Q: The target is UspA domain-containing protein from Dehalococcoidia bacterium, and the binder is a small protein designed against it.
Target sequence: MRIRGRVLEQDTTKTILLPICGTEVDESAFSVAAWLAKASKSSVRALHVIEVSRDKPLDADLGEEADVGEQILEKIENLAKAEKCPIQAGIIQARSAGHAIVQEAQIRNVQTIVLGTSKIKGTAGDYFGRTVSHILRNSDCDVIIWRGGTYGQVSTERVE
Starting binder sequence: MENPEEYLLLMARKENGKLVITIENPGITEEEREEVEEYFRRSFSDFDIEFEPIDPKSSDFEKIAEALKAFIEAFRRQLEEYEEEQ

This is the structural model for those sequences.
């Protein structure tokens, strides 16, 4: 009898990258990321990027922006706790959010990037915006875009 | 009266020099689908673009596609339960 085996010792936790902007789409995007993480036994990395203008050092002390970023991420961490979703949150400073997100995905060997967007009616030009377009163009991993409105979270937890 | 569902789930992946786009929204209007496709043709004209309106199980992304389909089914079930309670 052949043992159909997975080598459990090869298990590496895969990461779903979830950029967080401090807008109403964050919760909707988190729902998608949490569902993927549960299905694929992955963790979520919530990432907030502080864009630093070119006339400041990249490592400038942006205490107020950092405080706002912590509040933004705390909200997402609370959602993850309620969903029992493994999460790590981080804040980074960069010249461009799109470039930073692509680079973070590469450095962490991310499985998937999940992006929340809001509804844009009747506009054909820059349908997703510059940051999303940059991520779509430059990422090597899968990119998922969710536009889910305000219908609240879709819970990953089931009642037995 | 028909109100299209206003959600959009889109997956983008790169495969063998192609940009493959999958849209998982059965209620999408033809107008909105055309808007999305025009965005990709205009903004990614330097890519060989392929649109896959078909079942995610037909792709090499089996685990991700299955998870996304399950998410959509759970999302719709939650909406139906909400409507029944109203």
């Amino acid at each position: 009898m052949r043992i159909r085996g997975r080598v459990l010792e090869q298990d590496t936790t895969k990461t779903i990258l979830l950029p967080i902007c401090g807008t109403e789409v964050d919760e909707s995007a988190f729902s998608v990321a949490a569902w993927l993480a549960k299905a694929s036994k992955s963790s979520v990395r919530a990432l907030h990027v502080i864009e630093v203008s070119r006339d400041k050092p990249l490592d400038a002390d942006l205490g107020e922006e950092a405080d706002v970023g912590e509040q933004i991420l705390e909200k997402i961490e609370n959602l993850a706790k309620a969903e029992k979703c493994p999460i790590q949150a981080g804040i980074i400073q960069a010249r461009s959010a799109g470039h930073a997100i692509v680079q973070e995905a590469q450095i962490r060997n991310v499985q998937t990037i999940v992006l929340g967007t809001s509804k844009i009616k009747g506009t054909a030009g820059d349908y997703f915006g510059r940051t999303v377009s940059h991520i779509l163009r430059n990422s090597d991993c899968d990119v998922i875009i969710w536009r889910g409105g305000t219908y609240g979270q879709v819970s990953t937890e089931r009642v037995e | 009266m028909e109100n299209p569902e206003e959600y959009l789930l889109l997956m983008a992946r790169k495969e063998n020099g192609k940009l493959v786009i999958t849209i998982e929204n059965p209620g999408i209007t033809e107008e909105e689908r055309e808007e999305v496709e025009e965005y990709f043709r205009r903004s990614f004209s330097d890519f060989d673009i392929e649109f896959e309106p078909i079942d995610p199980k037909s792709s090499d992304f089996e685990k991700i596609a299955e998870a996304l389909k399950a998410f959509i089914e759970a999302f719709r079930r939650q909406l139906e339960e909400y409507e029944e309670e109203q």
Structures and binding outcomes alike are a prediction model's reasonable guesses; nothing here has been measured. Take the starting design as the parent. What does S43E+I49V+E84R do, with S43 and E84 on helices and I49 in a loop?

A: The trio is predicted to be harmless, with no clear change, so the parent stays. S43 meets the target's R137 through its own backbone, and E43 keeps that hydrogen bond. Neither I49 nor E84 has a steady target contact before or after. Presumably little changes because the one contact involved doesn't depend on the side chain.

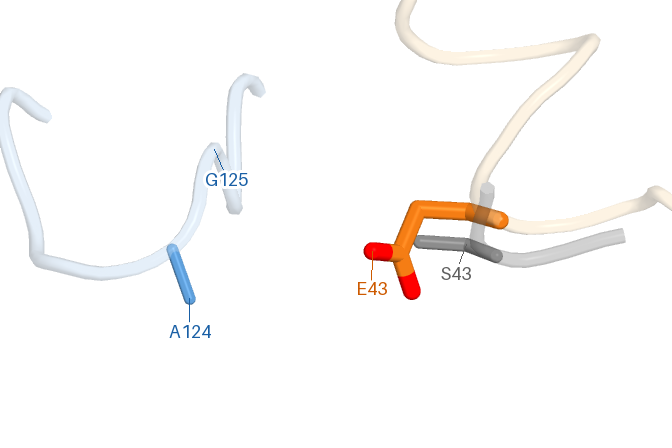
S43E on the binder, old side chain gray and new one orange, with the target's A124 and G125 in blue. These views use one predicted model apiece and draw its polar contacts as dashes; some don't hold up in repeat predictions, and the text doesn't count them.

Q: Next, F40M+L79M, one substitution on each helix of the same parent?

A: This candidate comes out level with the parent in the prediction and isn't carried forward. F40 lies against the target's F128 and L136; M40 keeps F128 but loses L136. M79 still covers the target's Y151, as L79 did. Methionine is also nonpolar, which probably softens the exchange.

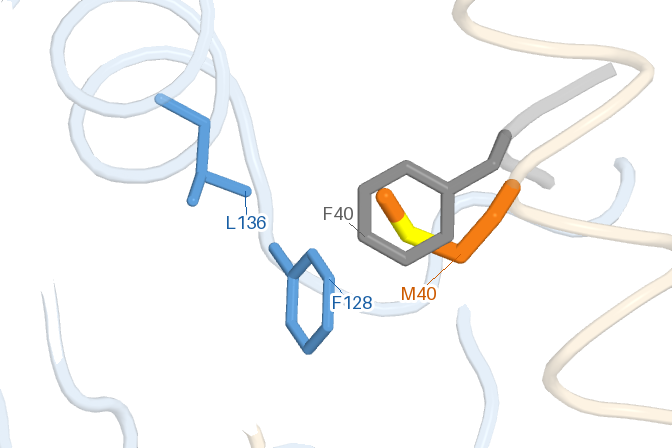
F40M on the binder, with the target's F128 and L136.

Q: And L68F+A70I, both on the second helix?

A: The pair is computed to be unfavorable, so the parent remains. L68 touches the target's L36 and I144, while F68 reaches only I144. I70 still meets the target's W35, as A70 does. Nearby, F71 and F75 lose V154, and Q78 loses its hydrogen bond to the backbone of Q153. The added bulk may disturb the helix's fit, though the two changes can't be separated.

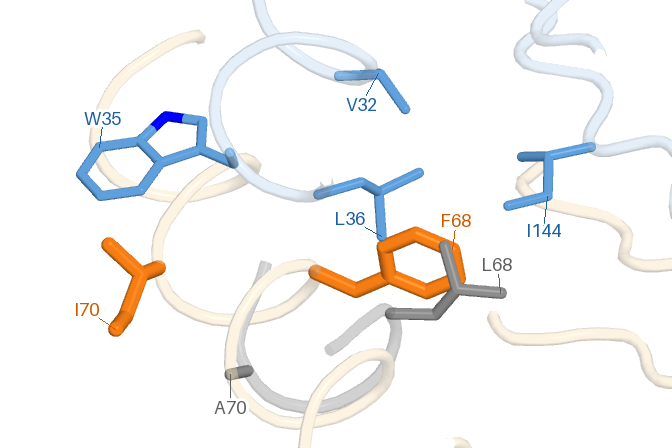
L68F and A70I on the binder, with the target's V32, W35, L36 and I144.

Q: What about F47L+F71S+A74N, the first in a loop and the others on the second helix?

A: It comes out behind in the prediction, and the parent holds. F71 nestles among the target's S31, V32, W35, W146 and V154; S71 keeps only a faint touch on S31 and W35. N74 loses A74's contact with W35, while L47 still meets the target's R137. The binder also shifts, and E32 loses its links to Y127 and R147. A likely factor is the small, polar serine replacing a large aromatic ring, but three changes arrive together.

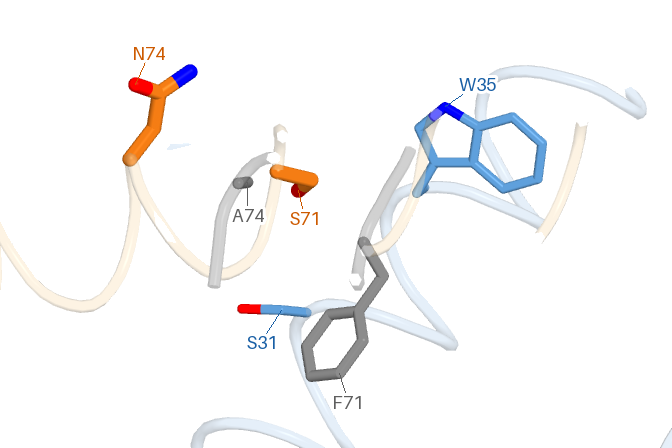
F71S and A74N on the binder, the old binder laid onto the new pose, with the target's S31 and W35.

Q: Now D46P+A70I+F75D, where D46 is in a loop and the other two are on the second helix?

A: This candidate is predicted to be strongly harmful, and it is dropped. D46 forms a salt bridge with the target's R137, which the uncharged P46 can't make. F75 packs against the target's W146, Y151 and V154; D75 only grazes S28, G149 and Y151. I70 keeps W35, but the binder shifts. Putting a charge in place of an aromatic side chain probably costs much here, though the share of each change is unknown.

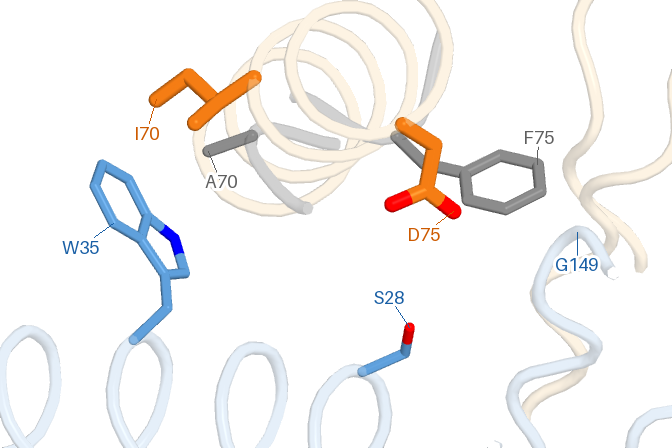
F75D and A70I on the binder, the old binder laid onto the new pose, with the target's S28, W35 and G149.

Q: How does L8F+I64T fare, with L8 on the edge strand and I64 on the second helix?

A: The two are predicted to be harmless together, and the parent is unchanged. F8 keeps the backbone pairing and side-chain contact with the target's R147 and adds F128. T64 is left with a weak touch on D142 and I144, where I64 also brushed L36, Q111 and T112. A gain at one position may offset a small loss at the other.

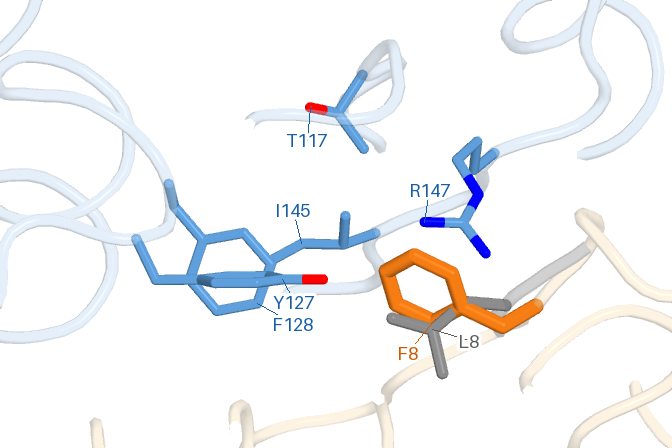
L8F on the binder, with the target's T117, Y127, F128, I145 and R147.

Q: And Y7W+Y39L+D46N, two loop positions and one on the first helix?

A: Computed to be unfavorable, this candidate leaves the parent in place. W7 keeps the target's W146 and adds G148. L39, however, loses everything Y39 has: packing on Y127 and F128, and a hydrogen bond to S133. N46 barely reaches R137, and E32 loses Y127 and R147. Leucine can't replace tyrosine's hydroxyl, and asparagine lacks aspartate's charge, so both probably contribute.

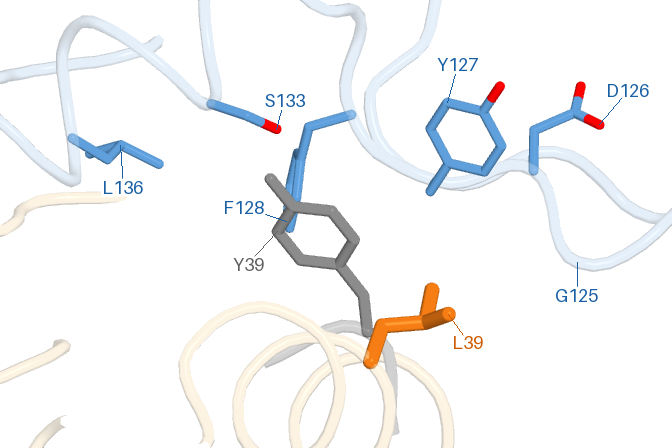
Y39L on the binder, with the target's G125, D126, Y127, F128, S133 and L136.

Q: What happens with E6D+Y39E+F40D, a loop change plus two on the first helix?

A: The result is far behind the parent in the prediction, so the parent stays. The model no longer places the binder reliably, which leaves no new contacts worth reading. In the parent, Y39 and F40 both cover the target's F128, and E6 hardly meets R147. Two acids in that greasy patch are the likely problem.

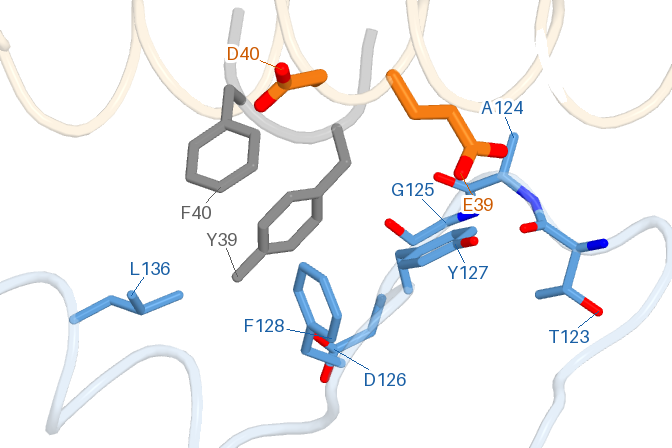
Y39E and F40D on the binder, laid onto the earlier design's pose, with the target's T123, A124, G125, D126, Y127, F128 and L136.

Q: Then K14R+A74L+Q78L, the first on the edge strand and the others on the second helix?

A: The set is predicted to be harmful, and the parent is kept. R14 preserves K14's hydrogen bonds to the backbone of the target's L136, R137 and S139. L74 loses W35, and L78 loses both V154 and the hydrogen bond to Q153's backbone. The binder shifts as well. Leucine can't make the side-chain hydrogen bond of Q78, which may be part of the cost.

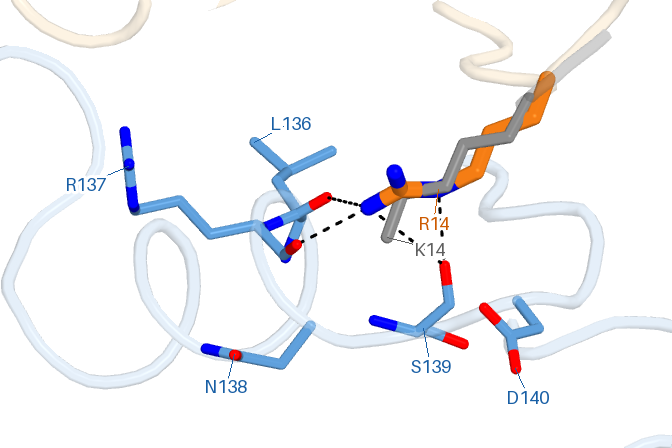
K14R on the binder, with the target's L136, R137, N138, S139 and D140.

Q: Y7L+K57P+A65M, two loop positions and one on the second helix?

A: This one comes out ahead in the prediction and becomes the new parent. L7 trades Y7's contact with the target's W146 for one with G148. Positions 57 and 65 have no steady target contact before or after. Elsewhere, M11 and R13 reach the target's D142, and R13 forms a salt bridge with it. That charge pairing may help, but the contacts don't show which substitution deserves credit.

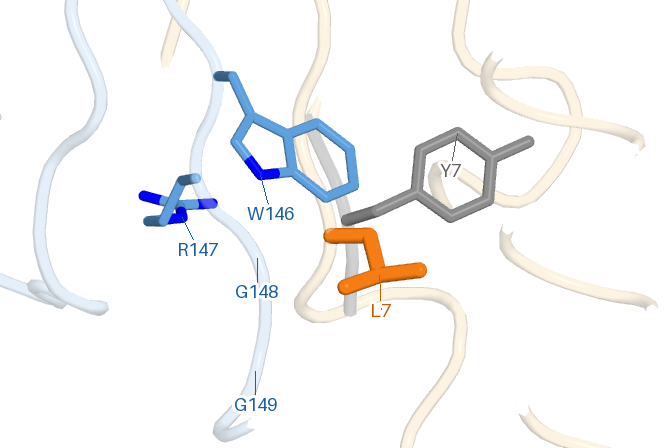
Y7L on the binder, with the target's W146, R147, G148 and G149.

Q: On that new parent, L10I+F71Q+Y82L, one strand position and two on the second helix?

A: The candidate is computed to be far worse, so L7, P57 and M65 carry on without it. I10 keeps its backbone pairing with the target's I145 and packs on F128 instead of I145. Q71 holds only W35, losing S31, V32 and W146, and L82 loses V154. The binder shifts, and M11 and R13 lose their packing on D142. Polar glutamine is probably a poor stand-in for phenylalanine's ring, though it isn't tested alone.

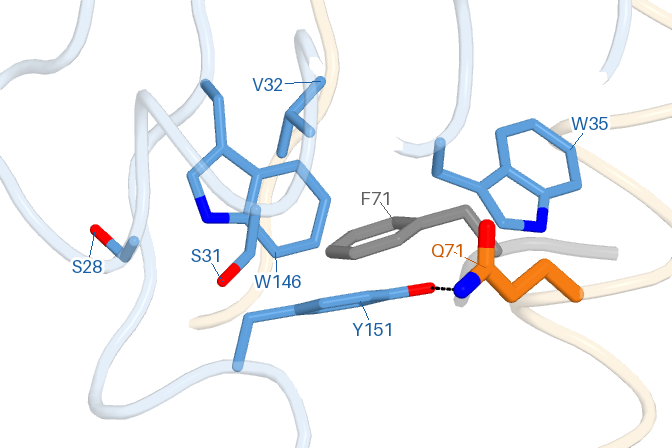
F71Q on the binder, with the target's S28, S31, V32, W35, W146 and Y151.

Q: L9M+Y39E+F71D, with one change on the strand and one on each helix?

A: Again the prediction puts it far behind, and the parent stands. M9 keeps W146 and adds I144. E39 retains only Y127, giving up A124, F128, L136 and the hydrogen bond to S133. D71 has no steady contact at all, and the binder shifts. Acids replacing two aromatic residues are the plausible cause, with their shares unresolved.

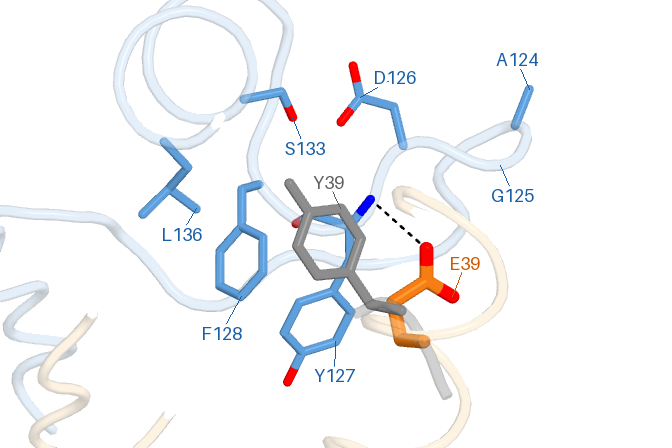
Y39E on the binder, with the target's A124, G125, D126, Y127, F128, S133 and L136.

Q: How about L8I+E32K+F75M, on the strand, first helix and second helix?

A: It is predicted to be harmful, so nothing carries forward. I8 keeps R147 but loses F128. M75 still meets W146 and Y151. E32 pairs with the target's R147 and hydrogen-bonds to Y127, whereas K32 sets a positive charge near that arginine. Repulsion between like charges is a reasonable suspect, though not an isolated one.

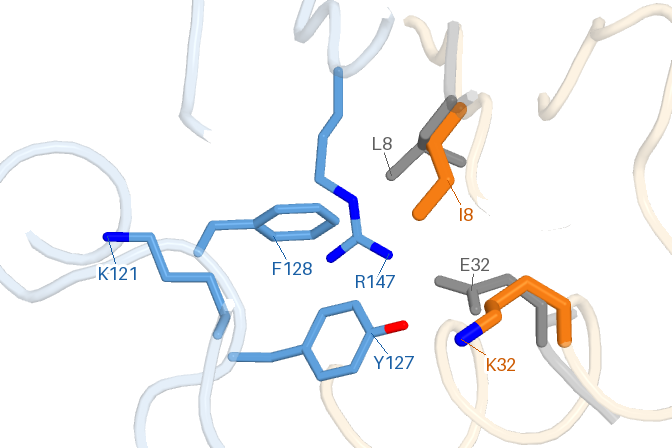
L8I and E32K on the binder, with the target's K121, Y127, F128 and R147.

Q: L10I+M11L, neighbors on the edge strand?

A: The pair is computed to be favorable and becomes the new parent. I10 keeps its backbone pairing with I145 while its side chain moves from I145 to F128. L11 keeps D142 but loses I144. F44 gains S133 and F75 gains G148, while E35 loses its salt bridge with K121. These mixed gains and losses don't clearly explain the improvement.

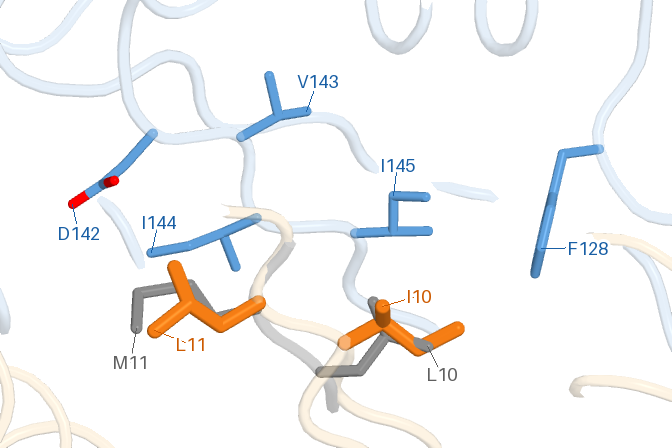
L10I and M11L on the binder, with the target's F128, D142, V143, I144 and I145.

Q: With I10 and L11 in place, T29S+S43E, one loop position and one on the first helix?

A: The prediction sees no clear difference, and the parent stays. Position 29 touches nothing steadily either way. E43 repeats S43's backbone hydrogen bond to R137, so the side chain again seems to matter little.

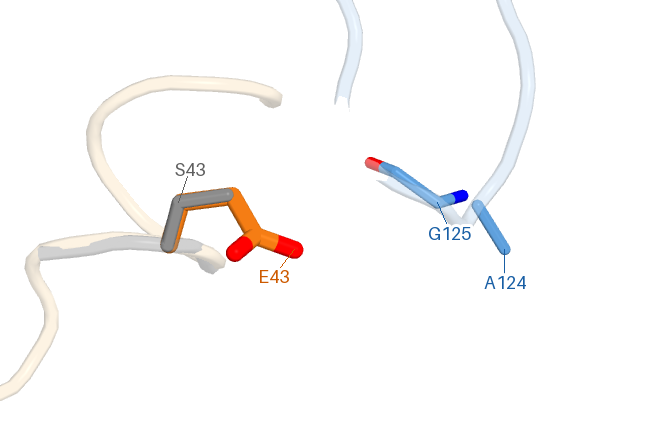
S43E on the binder, with the target's A124 and G125.

Q: D46W+F75Y, a loop position and one on the second helix?

A: This candidate falls far behind in the prediction and is set aside. W46 loses D46's salt bridge with R137, and F47 loses its packing there too. Y75 keeps W146 and Y151, swapping G148 for V154. Losing the negative charge beside R137 may hurt, but the contacts don't account for so large a drop.

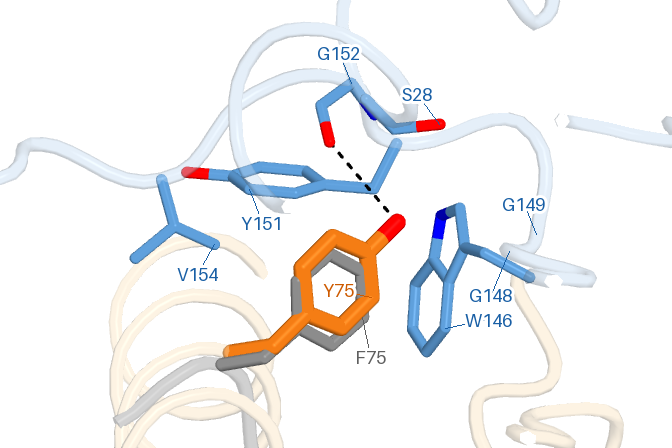
F75Y on the binder, with the target's S28, W146, G148, G149, Y151, G152 and V154.

Q: And S43E+F71Q+F75L, one on the first helix and two on the second?

A: It is predicted to be strongly harmful, so the parent survives. E43 still makes its backbone hydrogen bond to R137. Q71 keeps only W35, L75 just grazes Y151, and the binder shifts, losing R13's salt bridge with D142. Removing two aromatic rings from one helix face is the likely trouble.

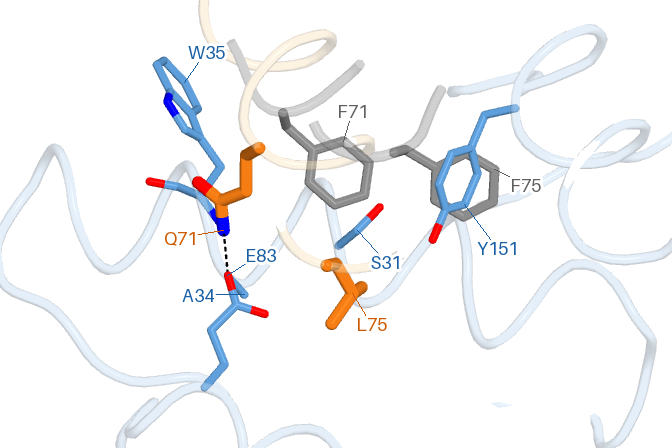
F71Q and F75L on the binder, the old binder laid onto the new pose, with the target's S31, A34, W35, E83 and Y151.

Q: Which design is best overall, then?

A: It is the parent carrying Y7L, K57P, A65M, L10I and M11L, computed to be far better than the start.
Final binder sequence: MENPEELLLILARKENGKLVITIENPGITEEEREEVEEYFRRSFSDFDIEFEPIDPPSSDFEKIMEALKAFIEAFRRQLEEYEEEQ

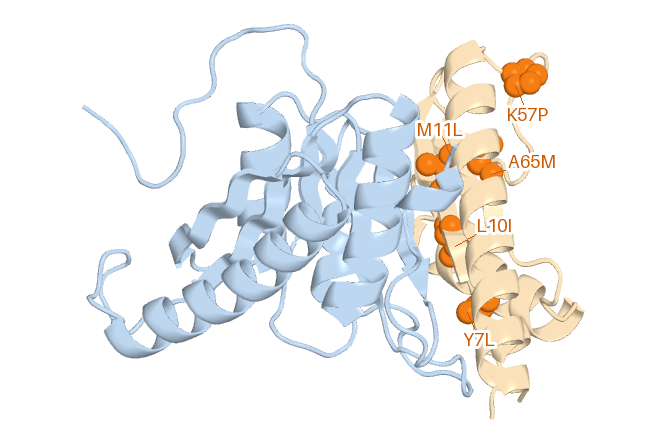
The whole final complex, target pale blue and binder pale orange, with the side chains that differ from the start as orange spheres.

Q: What does this target want from a binder?

A: The predictions favor an edge strand whose backbone pairs with the target's V143, I145 and R147. Its side chains at 8 and 10 should be nonpolar, and R13 can pair with D142. K14 reaches backbone around R137, a job arginine also does.

On the second helix, keep phenylalanine at 71 and 75, facing W35, W146 and Y151. Serine, glutamine and aspartate at 71 all appear in losing sets, as do aspartate, methionine, tyrosine and leucine at 75. Small alanines at 70 and 74 suit W35; larger replacements appear only in losing sets.

On the first helix, Y39 serves Y127, F128 and S133, and position 40 wants a nonpolar side chain: methionine is tolerated, while aspartate appears in a failing set. Negative charge suits 32, near R147, and 46, near R137. Position 43 tolerates serine or glutamate.

Avoid acids in the aromatic patches and positive charge beside R147. Most losing substitutions came in groups, so these remain leanings, not proven rules for each residue.